A binder for this site on the transport-associated protein of Leptolyngbya boryana has two kinds of chemistry to satisfy. A helix presents mostly hydrophobic side chains with charged residues at either end, while the loop beside it exposes backbone groups that need hydrogen-bond partners if they are taken out of water. The structures and binding effects described here are all predictions, never measured, and may be mistaken.

Target sequence: MTSSLLSKIPPERVGLTGEYDHSGLAKRVLQAFQAEFSSEELEGVRVTQRGKIVVLLGSVADDHMLARLVWIALRAEGAIGVETTGIRLK

Starting nanobody: QVQLQESGGGLVQAGGSLTLSCAVSGLTLSNYNTGWFRQAPGKEREFVAAINWDRGLTYYTDSVKGRFTISRDNAKNTVFLQMNSLKPEDTAVYYCAARETPGGVYSILESSFSYWGQGTQVTVSS

This is the structural model for those sequences.
């Protein structure tokens, strides 16, 4: 039963298809990035998670792009915050 | 003891402008993310705008982008919300809020903010 599975899975561990996935939040965030940005724009960007915290790593073109990535990540189900200390501007 | 005090609210005609201020005492803004939330009558309190300490990046809910600007003056320990092109749907009590940001973690969830002002009423008449 999908509702029974969902009631037992912490939101940050819900995968792309509703299954348990330890990295579900990070994968859903990356998928949301890919829906809004091209692969060229996302080159050098990696997404991981530390529990309910989305961790962005790598490089982005400018602060405007960083702000957009952070905004998308903050709205992801199960996220309580976004860490950007691993991001550099190109 | 941390205290946040909003000011600058009032009655304004649609299309007008107001500047809200949030005077902060008992903490240094350099260690905190700060933001504004609002609550219209009969509605849940919603995120409006935030500014993070680290890079000074700003975030806005979609309905206010391009009309509202959040800023801060660290020397005065004060956060501002400039509201332009006001609409009747902007009518609400506006709350200043702050959260500690250990490790550079940003959040806009209402539940992540530990310190709140008492609110200031903004009323936009048509």
């Amino acid at each position: 039963m999908t509702s029974s599975l969902l009631s037992k899975i912490p939101p940050e561990r819900v995968g792309l298809t509703g299954e348990y996935d330890h990295s579900g939040l990070a994968k859903r965030v990356l998928q949301a990035f890919q829906a809004e940005f091209s692969s060229e724009e996302l080159e050098g960007v990696r997404v991981t998670q530390r529990g309910k915290i989305v961790v962005l790593l790598g490089s982005v073109a400018d602060d405007h792009m960083l702000a957009r990535l952070v905004w998308i990540a903050l709205r992801a189900e199960g996220a309580i915050g976004v860490e950007t200390t691993g991001i550099r501007l190109k | 003891q941390v205290q946040l005090q909003e000011s600058g609210g009032g009655l304004v005609q649609a299309g007008g402008s107001l500047t809200l201020s949030c005077a902060v005492s008992g903490l240094t803004l350099s260690n905190y993310n700060t933001g504004w939330f609002r609550q219209a009558p009969g509605k849940e309190r919603e995120f409006v705008a935030a500014i993070n300490w680290d890079r000074g990046l700003t975030y806005y809910t979609d309905s206010v982008k391009g009309r509202f600007t959040i800023s801060r003056d660290n020397a005065k320990n004060t956060v501002f919300l400039q509201m332009n092109s006001l609409k009747p749907e902007d009518t609400a009590v506006y709350y200043c809020a702050a959260r500690e940001t250990p490790g550079g973690v940003y959040s806009i969830l209402e539940s992540s903010f530990s310190y709140w002002g008492q609110g200031t009423q903004v009323t936009v008449s048509s």

Numbering runs sequentially along each chain and follows no antibody scheme. In the starting model, the nanobody met the target helix through framework residue F47 and CDR2 residues R55, L57 and Y59. Its CDR3, from V105 to L109, ran along the target loop around I80 to T84. Each variant was made from the best design so far, called the parent.

The first change was S107K, in CDR3, where the serine had hydrogen-bonded to the backbone of target I80. Predicted binding was far weaker. The variant could not be placed on the target with confidence, so there were no new contacts to interpret. A long, charged lysine was probably a poor substitute for a small hydroxyl so close to the target backbone.

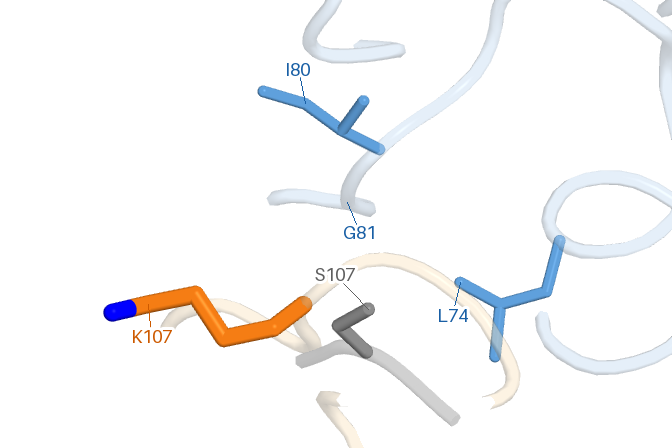
S107K beside target L74, I80 and G81, with the old side chain in gray, the new one in orange and target residues in blue. Dashes in these pictures mark polar contacts in a single prediction; the description keeps to bonds found in a majority of the models.

V105F replaced a CDR3 valine that lay against target I53, G81 and E83. The predicted effect was positive, and this variant became the parent. Phenylalanine kept those partners and added target V82. Nearby, the backbone of binder G104 gained a hydrogen bond to target T84, and binder Y106 reached target L74. Because glycine has no side chain, the surface at G81 may have suited a flat ring, which in turn could have seated the rest of CDR3 more closely.

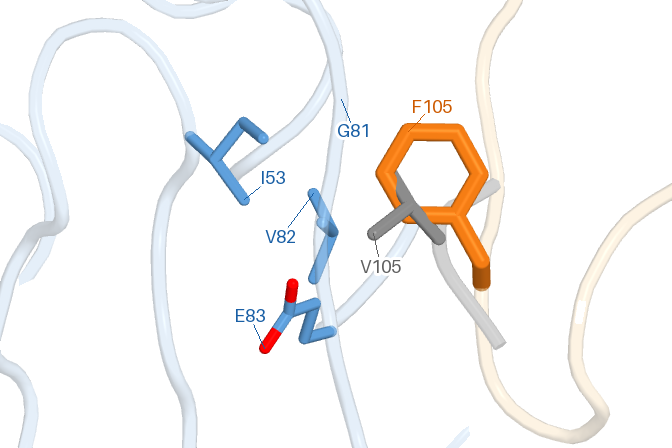
V105F with target I53, G81, V82 and E83.

Next door, G104L put a side chain on the glycine whose backbone now hydrogen-bonded to target T84. The variant was a poorer predicted binder. The hydrogen bonds survived, the leucine touched target T85, and binder Y106 gained packing against target V82, so the contacts did not explain the loss. Perhaps the loop needed a backbone conformation that glycine adopts more easily.

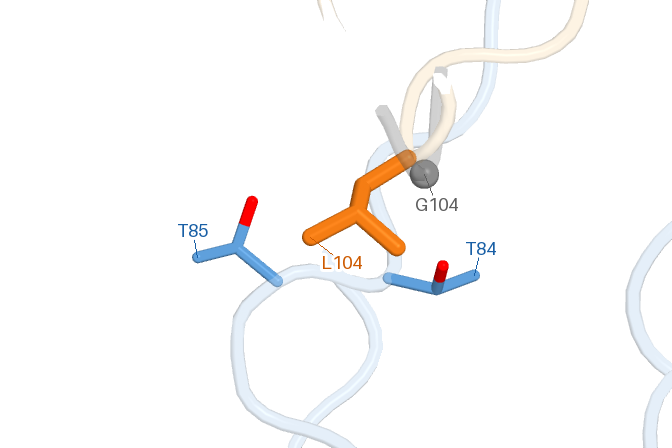
G104L with target T84 and T85.

In CDR2, R55S shortened an arginine that formed a salt bridge with target D63 and leaned on L66. This was predicted to be damaging. Serine made no lasting contact, and binder L57 also lost its packing against target D63. The arginine had apparently supplied both a complementary charge and the length to reach the helix.

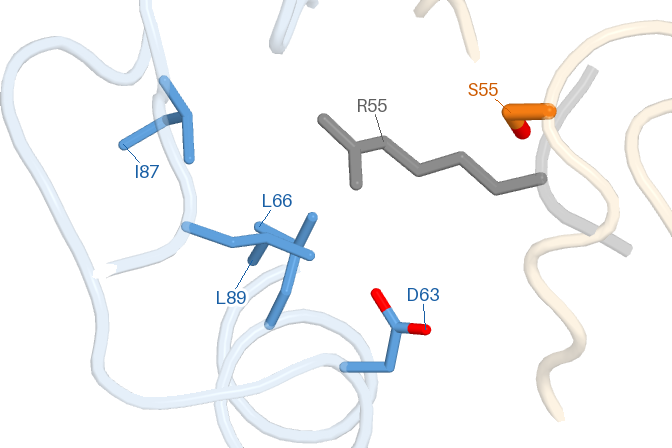
R55S with target D63, L66, I87 and L89.

F105L exchanged the ring covering target I53, G81, V82 and E83 for a branched aliphatic chain. The predicted effect was strongly negative. Leucine touched the same residues, although binder Y106 lost its contact with target L74. Having the same neighbours evidently did not guarantee the same fit, and leucine probably covered this surface less snugly than a planar ring.

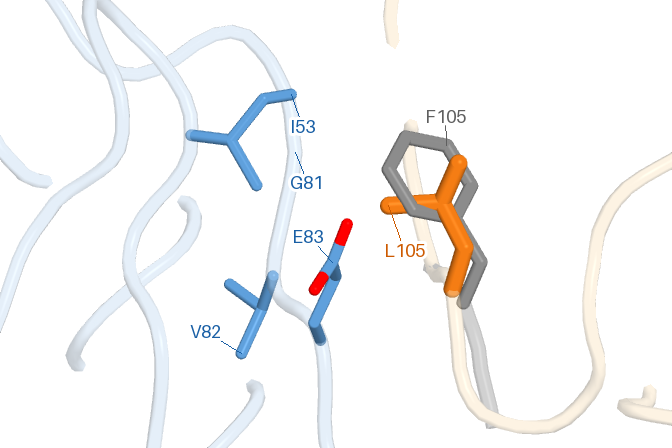
F105L with target I53, G81, V82 and E83.

Y106I altered a CDR3 tyrosine that, in the parent, rested against target V70, L74 and T84 and shared a backbone hydrogen bond with V82. Predicted binding was stronger, and the change was carried forward alongside V105F. Isoleucine kept the backbone bond but packed only against V70, while binder Y59 shifted from target L74 to A67 and V70. A compact, beta-branched residue favors an extended backbone, and it may also have let the nanobody settle better on the helix despite touching less itself.

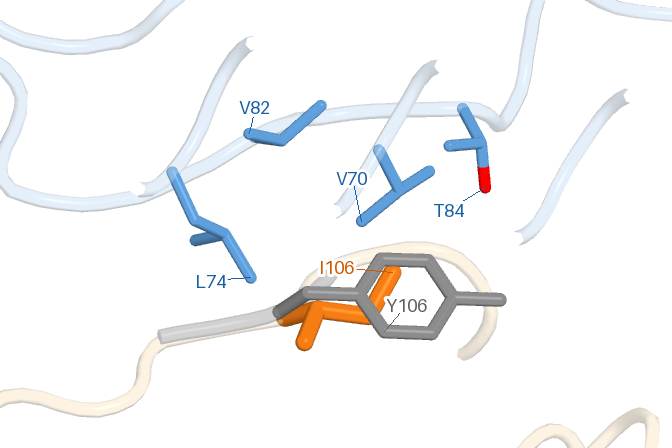
Y106I with target V70, L74, V82 and T84.

On this new parent, F105V restored the original valine in place of the ring lying on target I53, G81 and V82. The variant was expected to be a much weaker binder. Valine touched target I53, G81 and E83, and binder R55 gained a hydrogen bond to the backbone of target I87. However, binder G104 lost its bonds to target T84, and binder L57 left target A67. This supported the idea that the ring helped hold the neighbouring backbone against the target.

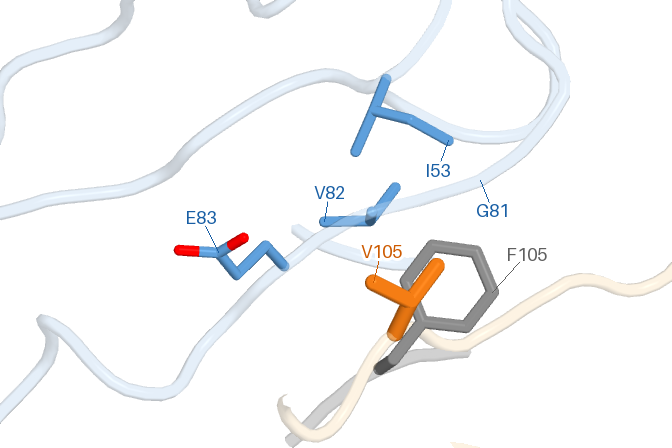
F105V with target I53, G81, V82 and E83.

L109Q placed a polar amide where a CDR3 leucine had rested on target I80. It was predicted to be tolerated, with no clear gain, so the parent was retained. Glutamine still lay against I80 and added a hydrogen bond to the backbone of target A79. That bond may only have repaid the cost of removing water from the amide.

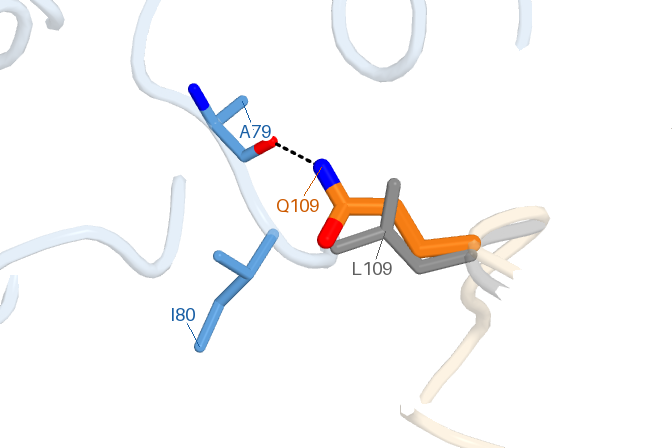
L109Q with target A79 and I80.

W53V trimmed a CDR2 tryptophan that had no persistent contact with the target. Predicted binding was essentially unchanged, and the change was not kept. Valine also stayed out of contact. Elsewhere, binder R55 traded target L66 for L89, and binder I106 picked up target L74. The large ring seemed to contribute little to this interface.

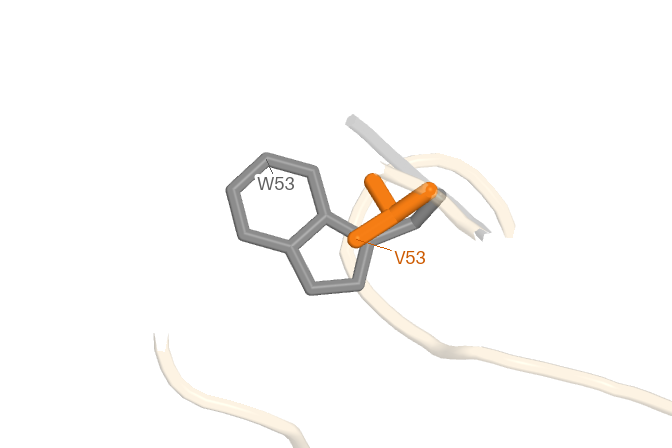
W53V, with no target residue near enough to be drawn.

F113Y added a hydroxyl to a CDR3 phenylalanine that likewise had no regular partner on the target. The result was a far poorer predicted binder. Tyrosine did not engage the target either, but the interface rearranged. Binder F47, L57 and Y59 lost their contacts with target W71, D63 and A67, respectively. Y59 gained target L74, and binder I108 gained packing and a backbone hydrogen bond with target I80. The phenylalanine may have supported CDR3 from within the nanobody, where an added hydroxyl could disturb the way the loop was presented.

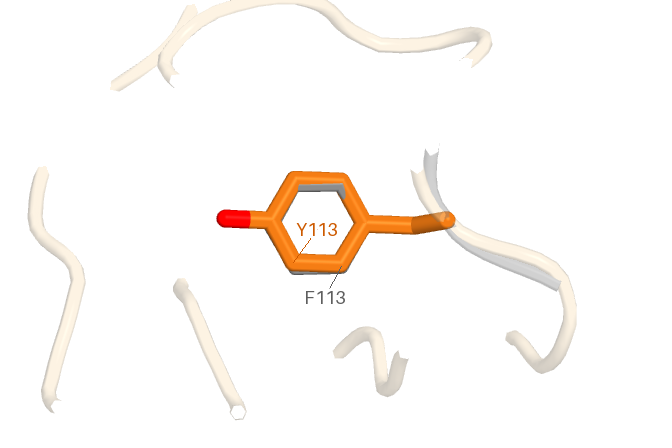
F113Y, with the old binder laid onto the new pose and no target residue near enough to be drawn.

F105W enlarged the ring that sat on target I53, G81 and V82. Predicted binding was weaker. Tryptophan spread across target I53, I80, G81 and E83, but binder G104 lost its backbone-to-backbone bond with target T84. Binder L57 also left target A67, and binder R55 moved from target L66 to L89. The penalty was milder than with leucine or valine, suggesting that an aromatic face suited the position but the indole was too big.

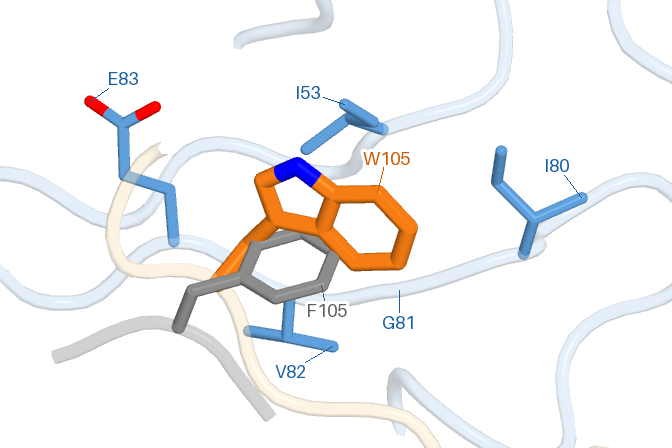
F105W with target I53, I80, G81, V82 and E83.

R55W put an aromatic group in place of the arginine that paired with target D63 and touched L66. This was predicted to be severely damaging. Tryptophan lost both partners and contacted only target L89. As with serine, the missing salt bridge was a likely cause, perhaps compounded here by the difficulty of accommodating a rigid, bulky ring.

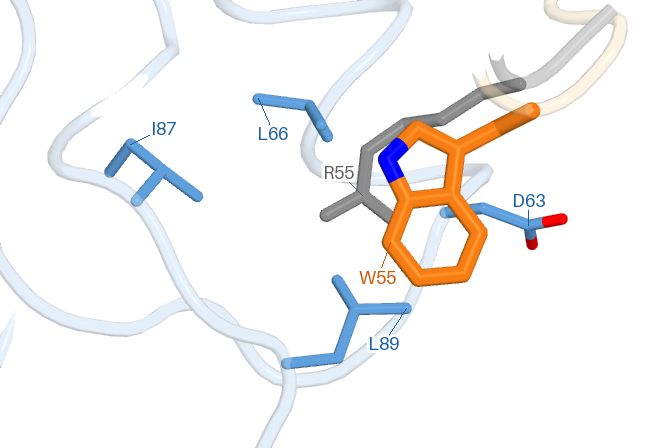
R55W with target D63, L66, I87 and L89.

S107L made a hydrophobic residue of the serine bonded to the backbone of target I80. The variant was expected to be a far weaker binder. Leucine only grazed target I53, I80 and G81. Binder Y59 and I106 gained target L74, and binder I108 made a backbone bond to target I80, but binder F47, L57 and Y59 came away from target W71, D63 and A67, respectively. The extra bulk probably shifted the nanobody on the helix, besides removing the serine's hydrogen bond.

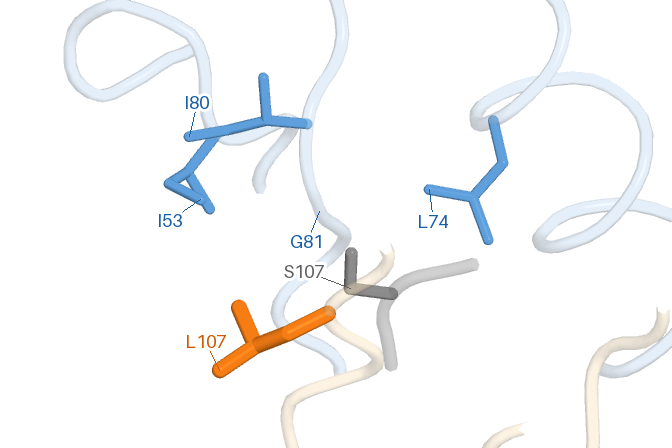
S107L with target I53, L74, I80 and G81.

In CDR1, N33D introduced a negative charge at an asparagine with no consistent target contact. The predicted effect was neutral, and the parent stayed as it was. Aspartate found no partner either, presumably because this similarly sized residue lay outside the contact surface.

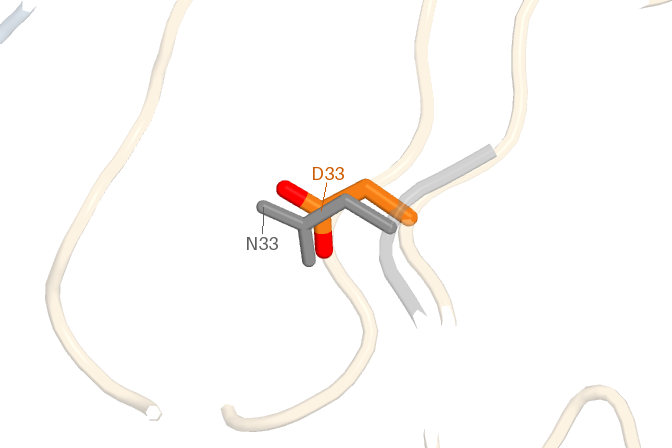
N33D, with no target residue near enough to be drawn.

L57Y changed the CDR2 leucine nestled against target D63, L66 and A67. Predicted binding was much weaker. Tyrosine hydrogen-bonded to D63 and still touched D63 and L66, but it lost A67, and binder R55 lost target L66. The new polar bond seemingly could not compensate for poorer hydrophobic packing on the helix.

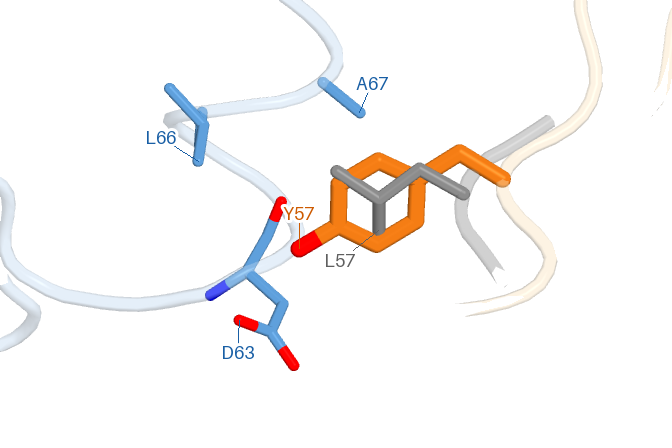
L57Y with target D63, L66 and A67.

S107I substituted a beta-branched side chain for the serine that bonded to the backbone of target I80. The predicted effect was large and negative. Isoleucine made only glancing contact with target I53, I80 and G81. Binder I108 drew onto target I80 and binder Y59 onto target L74, while the same helix contacts were lost as with leucine. Together with lysine, these results pointed to a need for small size, a hydroxyl, or both.

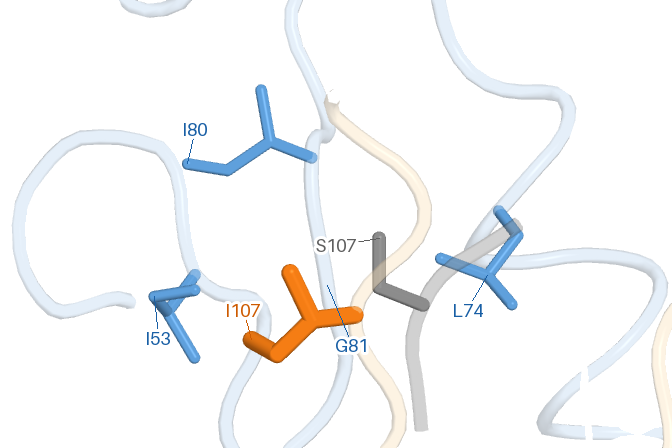
S107I with target I53, L74, I80 and G81.

G104Y placed an aromatic side chain on the glycine whose backbone bonded to target T84. This variant was a poorer predicted binder than the parent. Tyrosine preserved those bonds and added packing against target E83 and T85, so again the contacts offered no explanation. The agreement with G104L suggested that glycine's conformational freedom was worth more than extra contact.

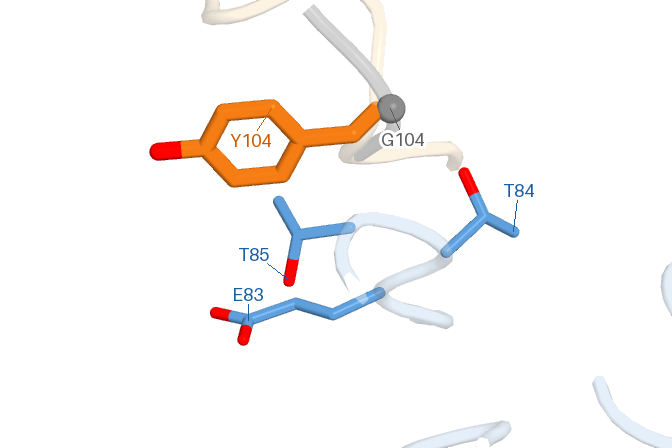
G104Y with target E83, T84 and T85.

The best design was therefore V105F/Y106I, a far better predicted binder than the starting nanobody, with a confidently modelled interface.

Its sequence: QVQLQESGGGLVQAGGSLTLSCAVSGLTLSNYNTGWFRQAPGKEREFVAAINWDRGLTYYTDSVKGRFTISRDNAKNTVFLQMNSLKPEDTAVYYCAARETPGGFISILESSFSYWGQGTQVTVSS

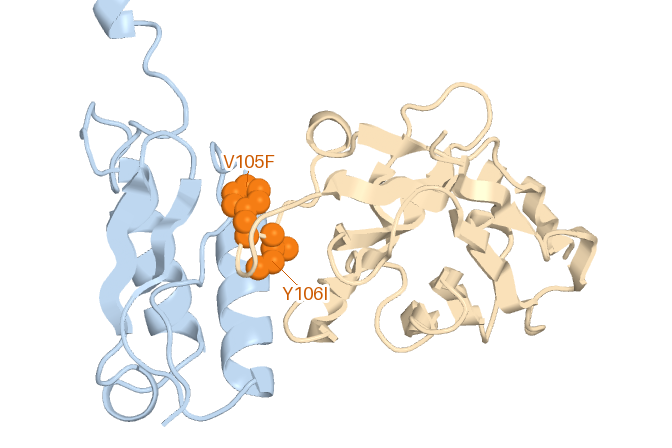
The whole final complex, with the target in pale blue, the binder in pale orange and the V105F/Y106I side chains as orange spheres.

For this target, the predictions favor a CDR3 that pairs its backbone with the target loop and carries side chains sized to preserve that pairing. On the binder, this means glycine at 104 opposite target T84, phenylalanine at 105 over target I53 and G81, a compact isoleucine at 106 against target V70, and serine at 107 bonding to the backbone of target I80. Along the helix, they favor arginine at binder position 55 to pair with target D63, and leucine at 57 to fit against target L66 and A67. Binder F47, Y59 and I108 surround target W71, and binder D62 forms a salt bridge with target R75 in the final model, although none of these was varied.

Binder positions 33, 53 and 109 each tolerated the one substitution tried. The predictions argue against bulky residues at 104 or 107, an aliphatic or oversized replacement at 105, loss of the arginine at 55, and tyrosine at 57 or 113, even when such a change adds a contact or a hydrogen bond.